# Minibinder variants against a Shewanella phosphoribosyltransferase

The target is nicotinate-nucleotide--dimethylbenzimidazole phosphoribosyltransferase from Shewanella piezotolerans.

Target sequence: MFNIKPLSSEFEEAIQQKIDTKTKPLGALGDLEGLALQIAKVLGKDNPQINNPKMMVFAADHGIASSGVSIAPSEVTAQMVRNFMAGGAAINVFTRQVGLELEVIDCGVLQPFDSDSGVIDQRLGAGTGPIHKRAAMTLGAVKQGFEMAADRIQLHHQNGCNLIALGEMGIGNTSSAAAIMSVLTGVAASDCVGRGTGIDAATFKRKQMLIEQAVLLHHSELDDPMQVLACIGGFEIVQMTGAILAAAERGMLVVIDGFIASAAALVAVNINSHCRDYMIFSHQSDEKGHYLMLEYMQAKPLLNLGLKLGEGTGAALAFPLIQAAVNFYNQMASFEDAGIEI

Starting binder sequence: SEEIDKYLKRIVEGDGFKKRLEILKELANNENGSEDKRKFYSKLIRIGKEFFDELKEFLDEGNDDEITKEEMYEFGIFFIDLVDENIIKKL

Predicted starting complex, target first:
């Protein structure tokens, strides 16, 4: 279990006063003001700074992908990971633009990458079991994935990182994310799952049926969030969940991307509710169920651009707004500083 | 494949599947049962109805996709077995 401190309210009034006395009308910077409040509380500094921010992309394969839930075959997972390493994906473009250091973690893609590829080896297996037929992984693999993710976070923390952003890559992983959402929120699978990459009506209905089958198959195990991950999770979802918990334990900010990262966040909250206070929700994706998960977690996303790509792209695009919140908090003059009486 | 076709048609055209849903409705409305069990039975009813409607539409359209057909067959066996052995048989 992770030992996560509840976020302190001790300095909240002083932080709010610093925000309110900037040379602006009260509330004029909108959601940036709540974001600045959160950042200052999490980082615990008069002039908080974001240091060595990382984009961590977690990749894995899912056995359910062979059951026709996606238009893309499983080998696309590895092809996209190689594209990430070559610098050619949207996440590469956006992380370069905004100054996030990108790393790509193999959590359990079907085929391992070469040792000199630059892909970080945190493999839990070669694709998960198909969740509609059997458990995705053992409980032992969940625990091992949490340890690997925590070790990775510890390494970044020791090197001065205080913000991580989460991305993912895994053909079929929206099926696991929708199953997790359905179990943990009680929302029917039909409201948790979307068409994803433009699947037709018949494929969409099959996806819904397979997700319902998975939830029913494991129904006696799904009271425990660790068993939720073992039965219906993904190797990347496990490690994203562990990264959230480990980062929150160390007082780091965590930027949540879209639907799959929100499912990992939902599991993390069910393991330790204090981790919620460390999360920044980057965007509301165009995926149907994403809004409901955000509402369930009382999240206010920074962007709503109609994005549905994943990879961490919403988190990367939101990072300039996060930096803007830090900058106005630290640098904007107060009325007193400017010699303005109101 | 031919056994699969016969099985799937029996679900839609026979009364065995619908009778199982009626038993689940009785269990879900049992005021003396636990709330957790009533919620579970209600979930089974919803999922069973969705499966039935999906299967009926698939068969009425003359859809012949073998992957979908096999998945529906496996689900039908799984669902009926769950209802018969783990829920209803435990009188």
């Amino acid at each position: 279990m992770f030992n996560i401190k509840p976020l302190s309210s001790e300095f909240e009034e002083a932080i709010q006063q610093k925000i309110d006395t900037k040379t602006k009308p009260l509330g004029a910077l909108g959601d940036l003001e709540g974001l600045a409040l959160q950042i200052a509380k999490v980082l615990g500094k008069d002039n908080p700074q974001i240091n060595n921010p990382k984009m961590m992309v977690f990749a894995a394969d899912h056995g359910i992908a062979s059951s026709g839930v996606s238009i893309a075959p499983s080998e696309v997972t590895a092809q996209m990971v190689r594209n990430f390493m070559a610098g050619g994906a949207a996440i590469n473009v956006f992380t370069r633009q905004v100054g996030l250091e990108l790393e790509v973690i193999d959590c359990g893609v079907l085929q391992p990458f070469d040792s000199d590829s630059g892909v970080i080896d945190q493999r839990l297996g070669a694709g998960t079991g198909p969740i509609h037929k059997r458990a995705a992984m053992t409980l032992g693999a969940v625990k091992q994935g949490f340890e690997m993710a925590a070790d990775r976070i510890q390494l970044h923390h020791q090197n001065g990182c205080n913000l991580i952003a989460l991305g993912e890559m895994g053909i079929g992983n929206t099926s696991s994310a929708a199953a997790i959402m359905s179990v943990l929120t009680g929302v029917a699978a039909s409201d948790c799952v979307g068409r994803g990459t433009g699947i037709d009506a018949a494929t969409f209905k099959r996806k819904q049926m397979l997700i319902e089958q998975a939830v029913l198959l494991h129904h006696s195990e799904l009271d425990d969030p660790m068993q939720v991950l073992a039965c219906i999770g993904g190797f990347e979802i496990v490690q994203m969940t562990g990264a959230i918990l480990a980062a929150a334990e160390r007082g780091m900010l965590v930027v949540i991307d879209g639907f799959i990262a929100s499912a990992a966040a939902l599991v993390a909250v069910n393991i330790n509710s204090h981790c919620r206070d460390y999360m920044i929700f980057s965007h509301q994706s165009d995926e149907k169920g994403h809004y409901l998960m955000l509402e369930y977690m009382q999240a206010k996303p920074l962007l709503n651009l109609g994005l549905k790509l994943g990879e961490g792209t919403g988190a990367a695009l939101a990072f300039p707004l996060i930096q803007a919140a830090v900058n106005f908090y630290n640098q904007m003059a107060s009325f007193e500083d400017a010699g303005i009486e109101i | 494949s031919e056994e699969i076709d016969k099985y799937l048609k029996r679900i839609v055209e026979g009364d065995g599947f619908k009778k199982r849903l009626e038993i689940l409705k009785e269990l879900a409305n049992n005021e003396n049962g636990s709330e957790d069990k009533r919620k579970f039975y209600s979930k089974l009813i919803r999922i069973g109805k969705e499966f039935f409607d999906e299967l009926k539409e698939f068969l009425d359209e003359g859809n012949d996709d073998e992957i979908t057909k096999e998945e529906m067959y496996e689900f039908g066996i799984f669902f009926i077995d769950l209802v018969d052995e783990n829920i209803i048989k435990k009188l």

All structures and effects described here are computed predictions, with no laboratory measurement behind them.

## The interface edge and beyond

In the starting binder, which is the first reference for comparison, K43 on helix 3 only grazes target V215. What does K43T do?

Prediction: The effect is neutral, and the reference stays. Threonine makes only a glancing contact with target L216, so neither side chain appears to contribute much.

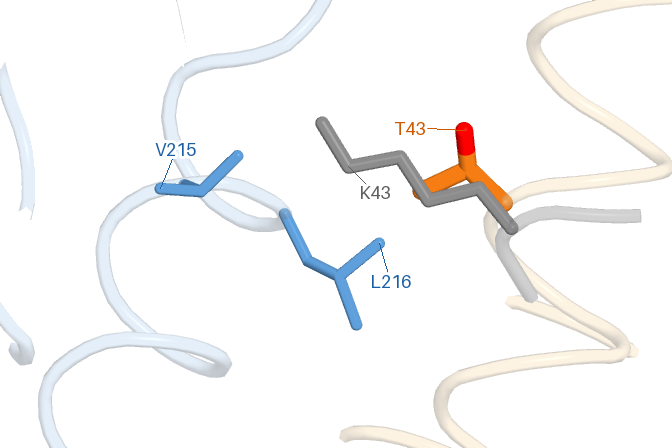
K43T beside target V215 and L216, with the old side chain in gray, the new one in orange and target residues in blue. These views use one predicted model apiece and draw its polar contacts as dashes; some don't hold up in repeat predictions, and the text doesn't count them.

Binder E3, on helix 1, has no stable contact with the target. How does the E3A mutant compare?

Prediction: It ranks about level with the reference and is not kept. Alanine has no stable target contact either, which probably explains why removing the charge matters so little.

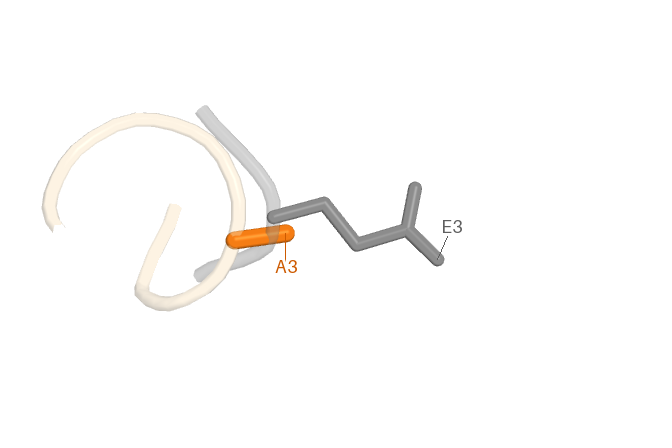
E3A, with no target residue near enough to draw.

## The patch around target L216

Binder I47, on helix 3, rests against target E212 and L216. What follows from I47H?

Prediction: The effect is negative, and the reference is unchanged. The mutant cannot be placed on the target with confidence, so its contacts are unknown. A polar imidazole ring is plausibly a poorer partner than isoleucine for leucine and the carbon stem of glutamate.

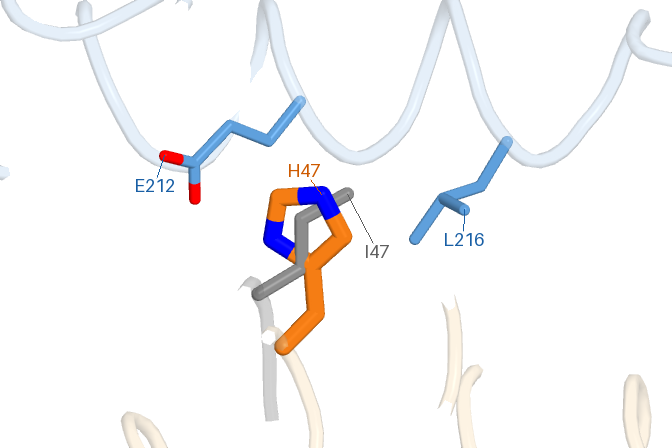
I47H with target E212 and L216.

Binder L82 meets target L216 from helix 4. How does L82H fare?

Prediction: This mutation has a negative effect and is dropped. No reliable binding arrangement emerges, possibly because histidine brings polar nitrogens into a hydrophobic contact between leucines.

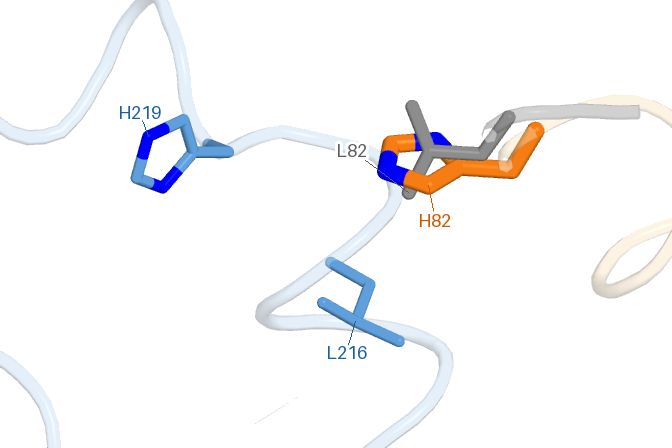
L82H with target L216 and H219.

Binder F40, on helix 3, lies against target H219. What happens with F40T?

Prediction: A negative effect leaves the reference in place. The mutant's position on the target is uncertain, but threonine is probably too short to cover the histidine as the phenyl ring does.

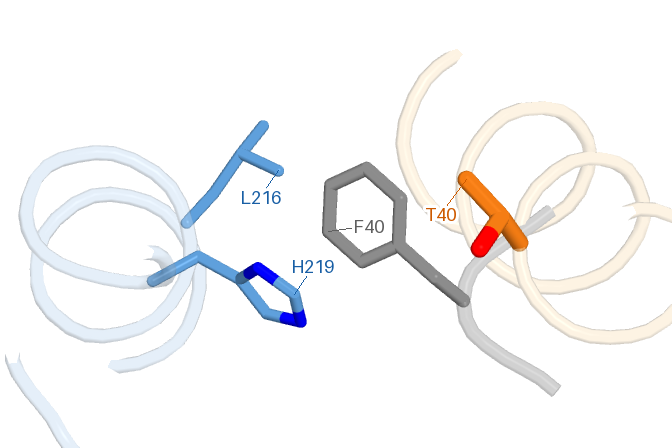
F40T near target L216 and H219.

Back on helix 4, binder L82 touches target L216. What is the effect of L82F?

Prediction: It is strongly positive, and this mutant becomes the reference. F82 keeps the contact with target L216 and also reaches H219, about a turn further along the same helix. The larger nonpolar ring seems to span the two. Since histidine is also aromatic yet ranks below leucine, hydrophobicity probably matters along with shape.

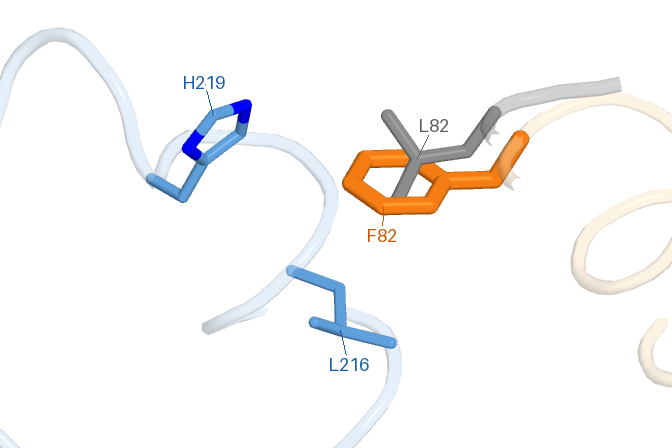
L82F alongside target L216 and H219.

## Along the target helix, from L217 to A202

Binder F78, on helix 4, sits against target Q213, L216 and L217. What does F78L do?

Prediction: The effect is strongly negative, so F78 stays. The complex is too uncertain for its contacts to be read. Leucine preserves hydrophobicity, which suggests that the size or flat face of the ring is also needed.

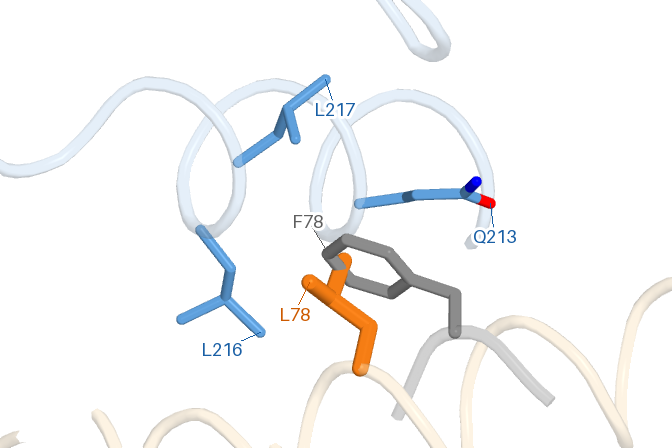
F78L among target Q213, L216 and L217.

Binder D65, in the loop between helices 3 and 4, forms a salt bridge with target R206. How does D65L compare?

Prediction: Its effect is negative, and aspartate is retained. L65 finds no lasting target partner, and binder E71 loses touch with target L210. The likely cost is the missing charge pair with arginine.

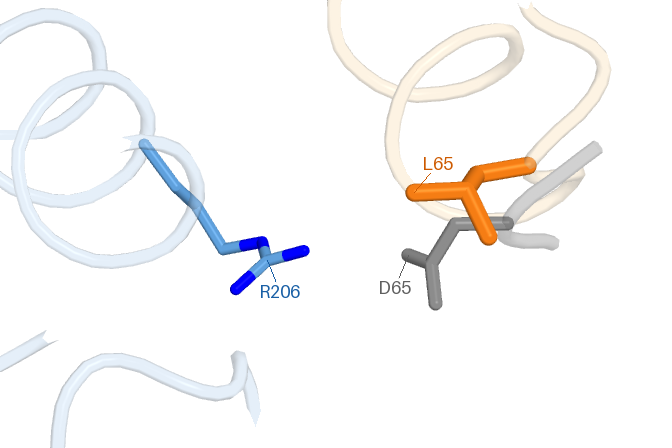
D65L next to target R206.

The ring of binder F78 covers target Q213, L216 and L217. What comes of F78E?

Prediction: A large negative effect rules this mutant out, and no dependable placement is found for it. Glutamate removes the ring and would put a charge beside the target's leucines, where shedding water is probably costly.

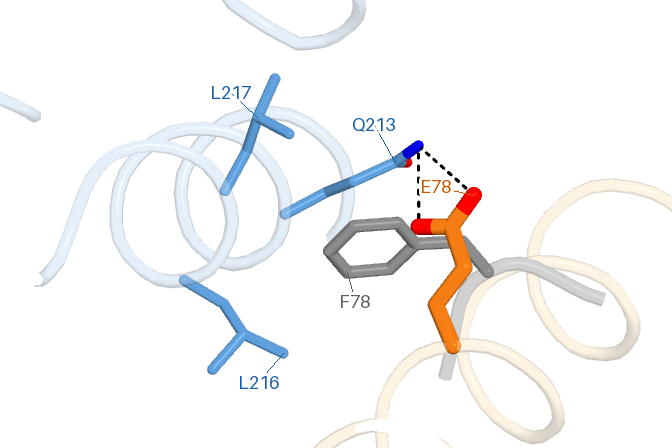
F78E with target Q213, L216 and L217.

Binder E54, on helix 3, lies along target K205 and forms a salt bridge with it. How does E54Y fare?

Prediction: The effect is strongly positive, and E54Y joins L82F in the reference. Tyrosine contacts target K205, R206 and M209 and hydrogen-bonds to the backbone of A202. Binder E71 also gains a hydrogen bond to target H132. Lysine and arginine have long carbon stems, and covering these and the methionine with a ring appears to outweigh the lost salt bridge.

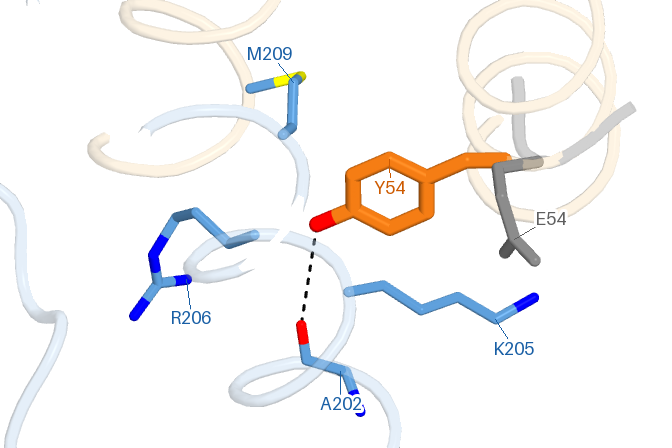
E54Y with target A202, K205, R206 and M209.

In this reference, binder D65 still pairs with the charge of target R206. What happens with D65F?

Prediction: The mutation has a negative effect and is not carried forward. F65 settles against target A202, and binder F51 gains contact with target E212 and Q213. However, the salt bridge goes, as do the hydrogen bonds from binder Y54, T68 and E71 to target A202, R206 and S67, respectively. Taken with D65L, this suggests that nonpolar bulk cannot replace the loop's negative charge.

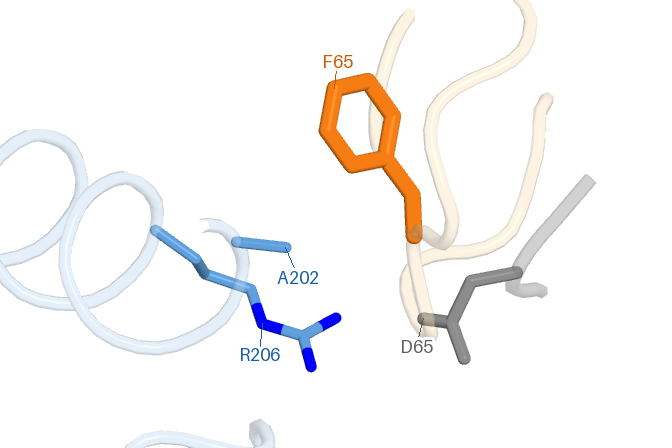
D65F beside target A202 and R206.

Binder F78 continues to touch target Q213, L216 and L217. What is the effect of F78I?

Prediction: It is strongly negative, and the reference stands. Isoleucine touches the same target residues, but contacts shift elsewhere. Binder L44 and I47 both leave target L216, and binder R46 trades its salt bridge with target E212 for one with D191. Binder K43 now meets target A188, and binder E71 forms a salt bridge with target R206. The smaller, branched side chain may seat the binder differently, loosening the hydrophobic cluster around L216.

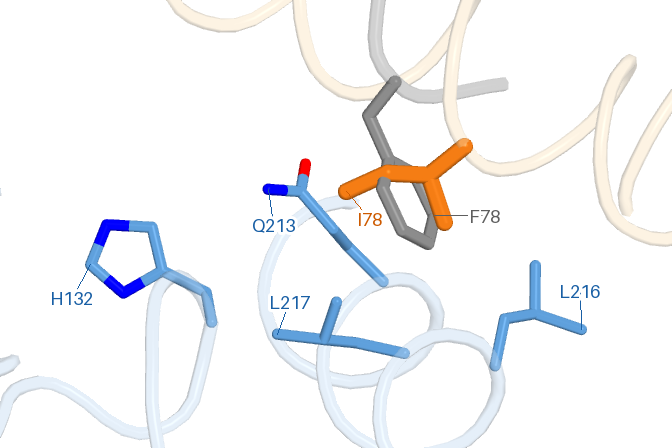
F78I with target H132, Q213, L216 and L217.

And how does F78N, at the same binder site facing target Q213, L216 and L217, compare?

Prediction: Here too the effect is strongly negative, so phenylalanine remains. The mutant has no trustworthy modelled position. Asparagine could in principle hydrogen-bond to glutamine, but like the other replacements it lacks the broad ring that this site seems to need.

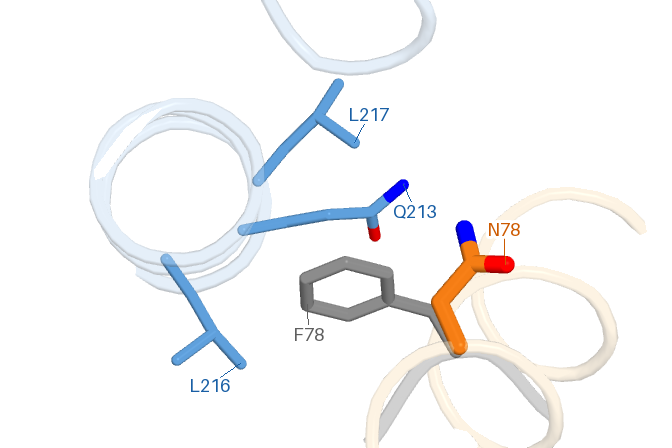
F78N facing target Q213, L216 and L217.

Binder Y54 contacts target K205, R206 and M209 and hydrogen-bonds to the backbone of A202. What does Y54V do?

Prediction: The mutant shows a large negative effect and is set aside. Valine reaches only target K205. Binder D65 loses its salt bridge to target R206, binder I67 leaves that same arginine, and binder M72 parts from target M209. Tyrosine's advantage therefore seems to come from its reach and area more than from simply removing the original charge.

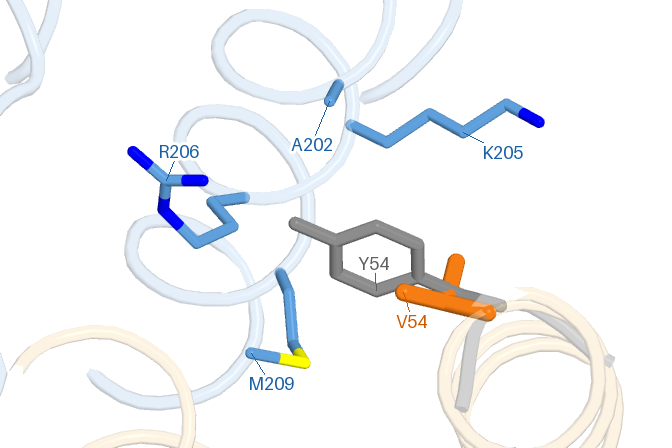
Y54V near target A202, K205, R206 and M209.

## Between the target helix and its neighboring loops

Binder E71, on helix 4, hydrogen-bonds to target S67 and H132, rests against S67 and L210, and forms a salt bridge with K133. What follows from E71I?

Prediction: The effect is positive, making this mutant the reference. Isoleucine gives up the polar links and lies against target R206, M209 and L210. Binder Y54 loses its hydrogen bond to target A202 and its contact with R206, so these are apparently dispensable here. Nonpolar packing on the helix probably repays more than the polar links, for which water competes.

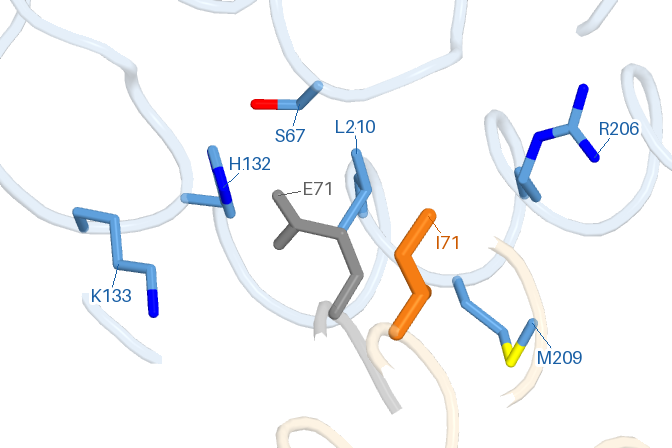
E71I with target S67, H132, K133, R206, M209 and L210.

## The whole interface

The best design of the series carries E54Y, E71I and L82F. It ranks far above the start, and its interface is predicted with confidence.

Final binder sequence: SEEIDKYLKRIVEGDGFKKRLEILKELANNENGSEDKRKFYSKLIRIGKEFFDYLKEFLDEGNDDEITKEIMYEFGIFFIDFVDENIIKKL

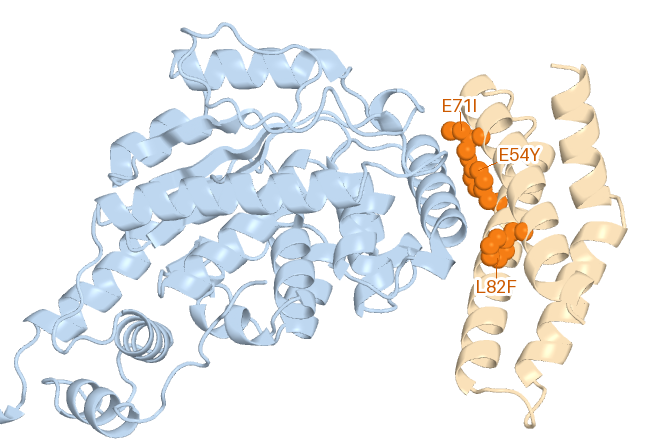
The final complex, with the target in pale blue, the binder in pale orange and side chains that differ from the start as orange spheres.

The predictions favor a binder that lays a largely nonpolar face along the target helix from K205 to H219. Around target L216, this means phenylalanine at binder positions 78 and 82 and isoleucine at 47. Position 78 is especially demanding, since leucine, isoleucine, glutamate and asparagine all rank far lower. Binder F40 is preferred to threonine in the starting design, although it is not among the final contacts. Binder L44, F51, M72, F75 and F79 complete the modelled face, but no mutant tests them.

Toward target K205, R206, M209 and L210, the predictions favor a large aromatic tyrosine at binder position 54 and a hydrophobic isoleucine at 71, with an acidic aspartate at 65 to pair with R206. Salt bridges need judging individually, as those at 54 and 71 can be traded for broader packing, while both replacements at 65 rank lower.

For predicted binding, the binder changes to avoid are histidine at 47 or 82, a small side chain at 40 or 54, a nonpolar residue at 65 and loss of the ring at 78.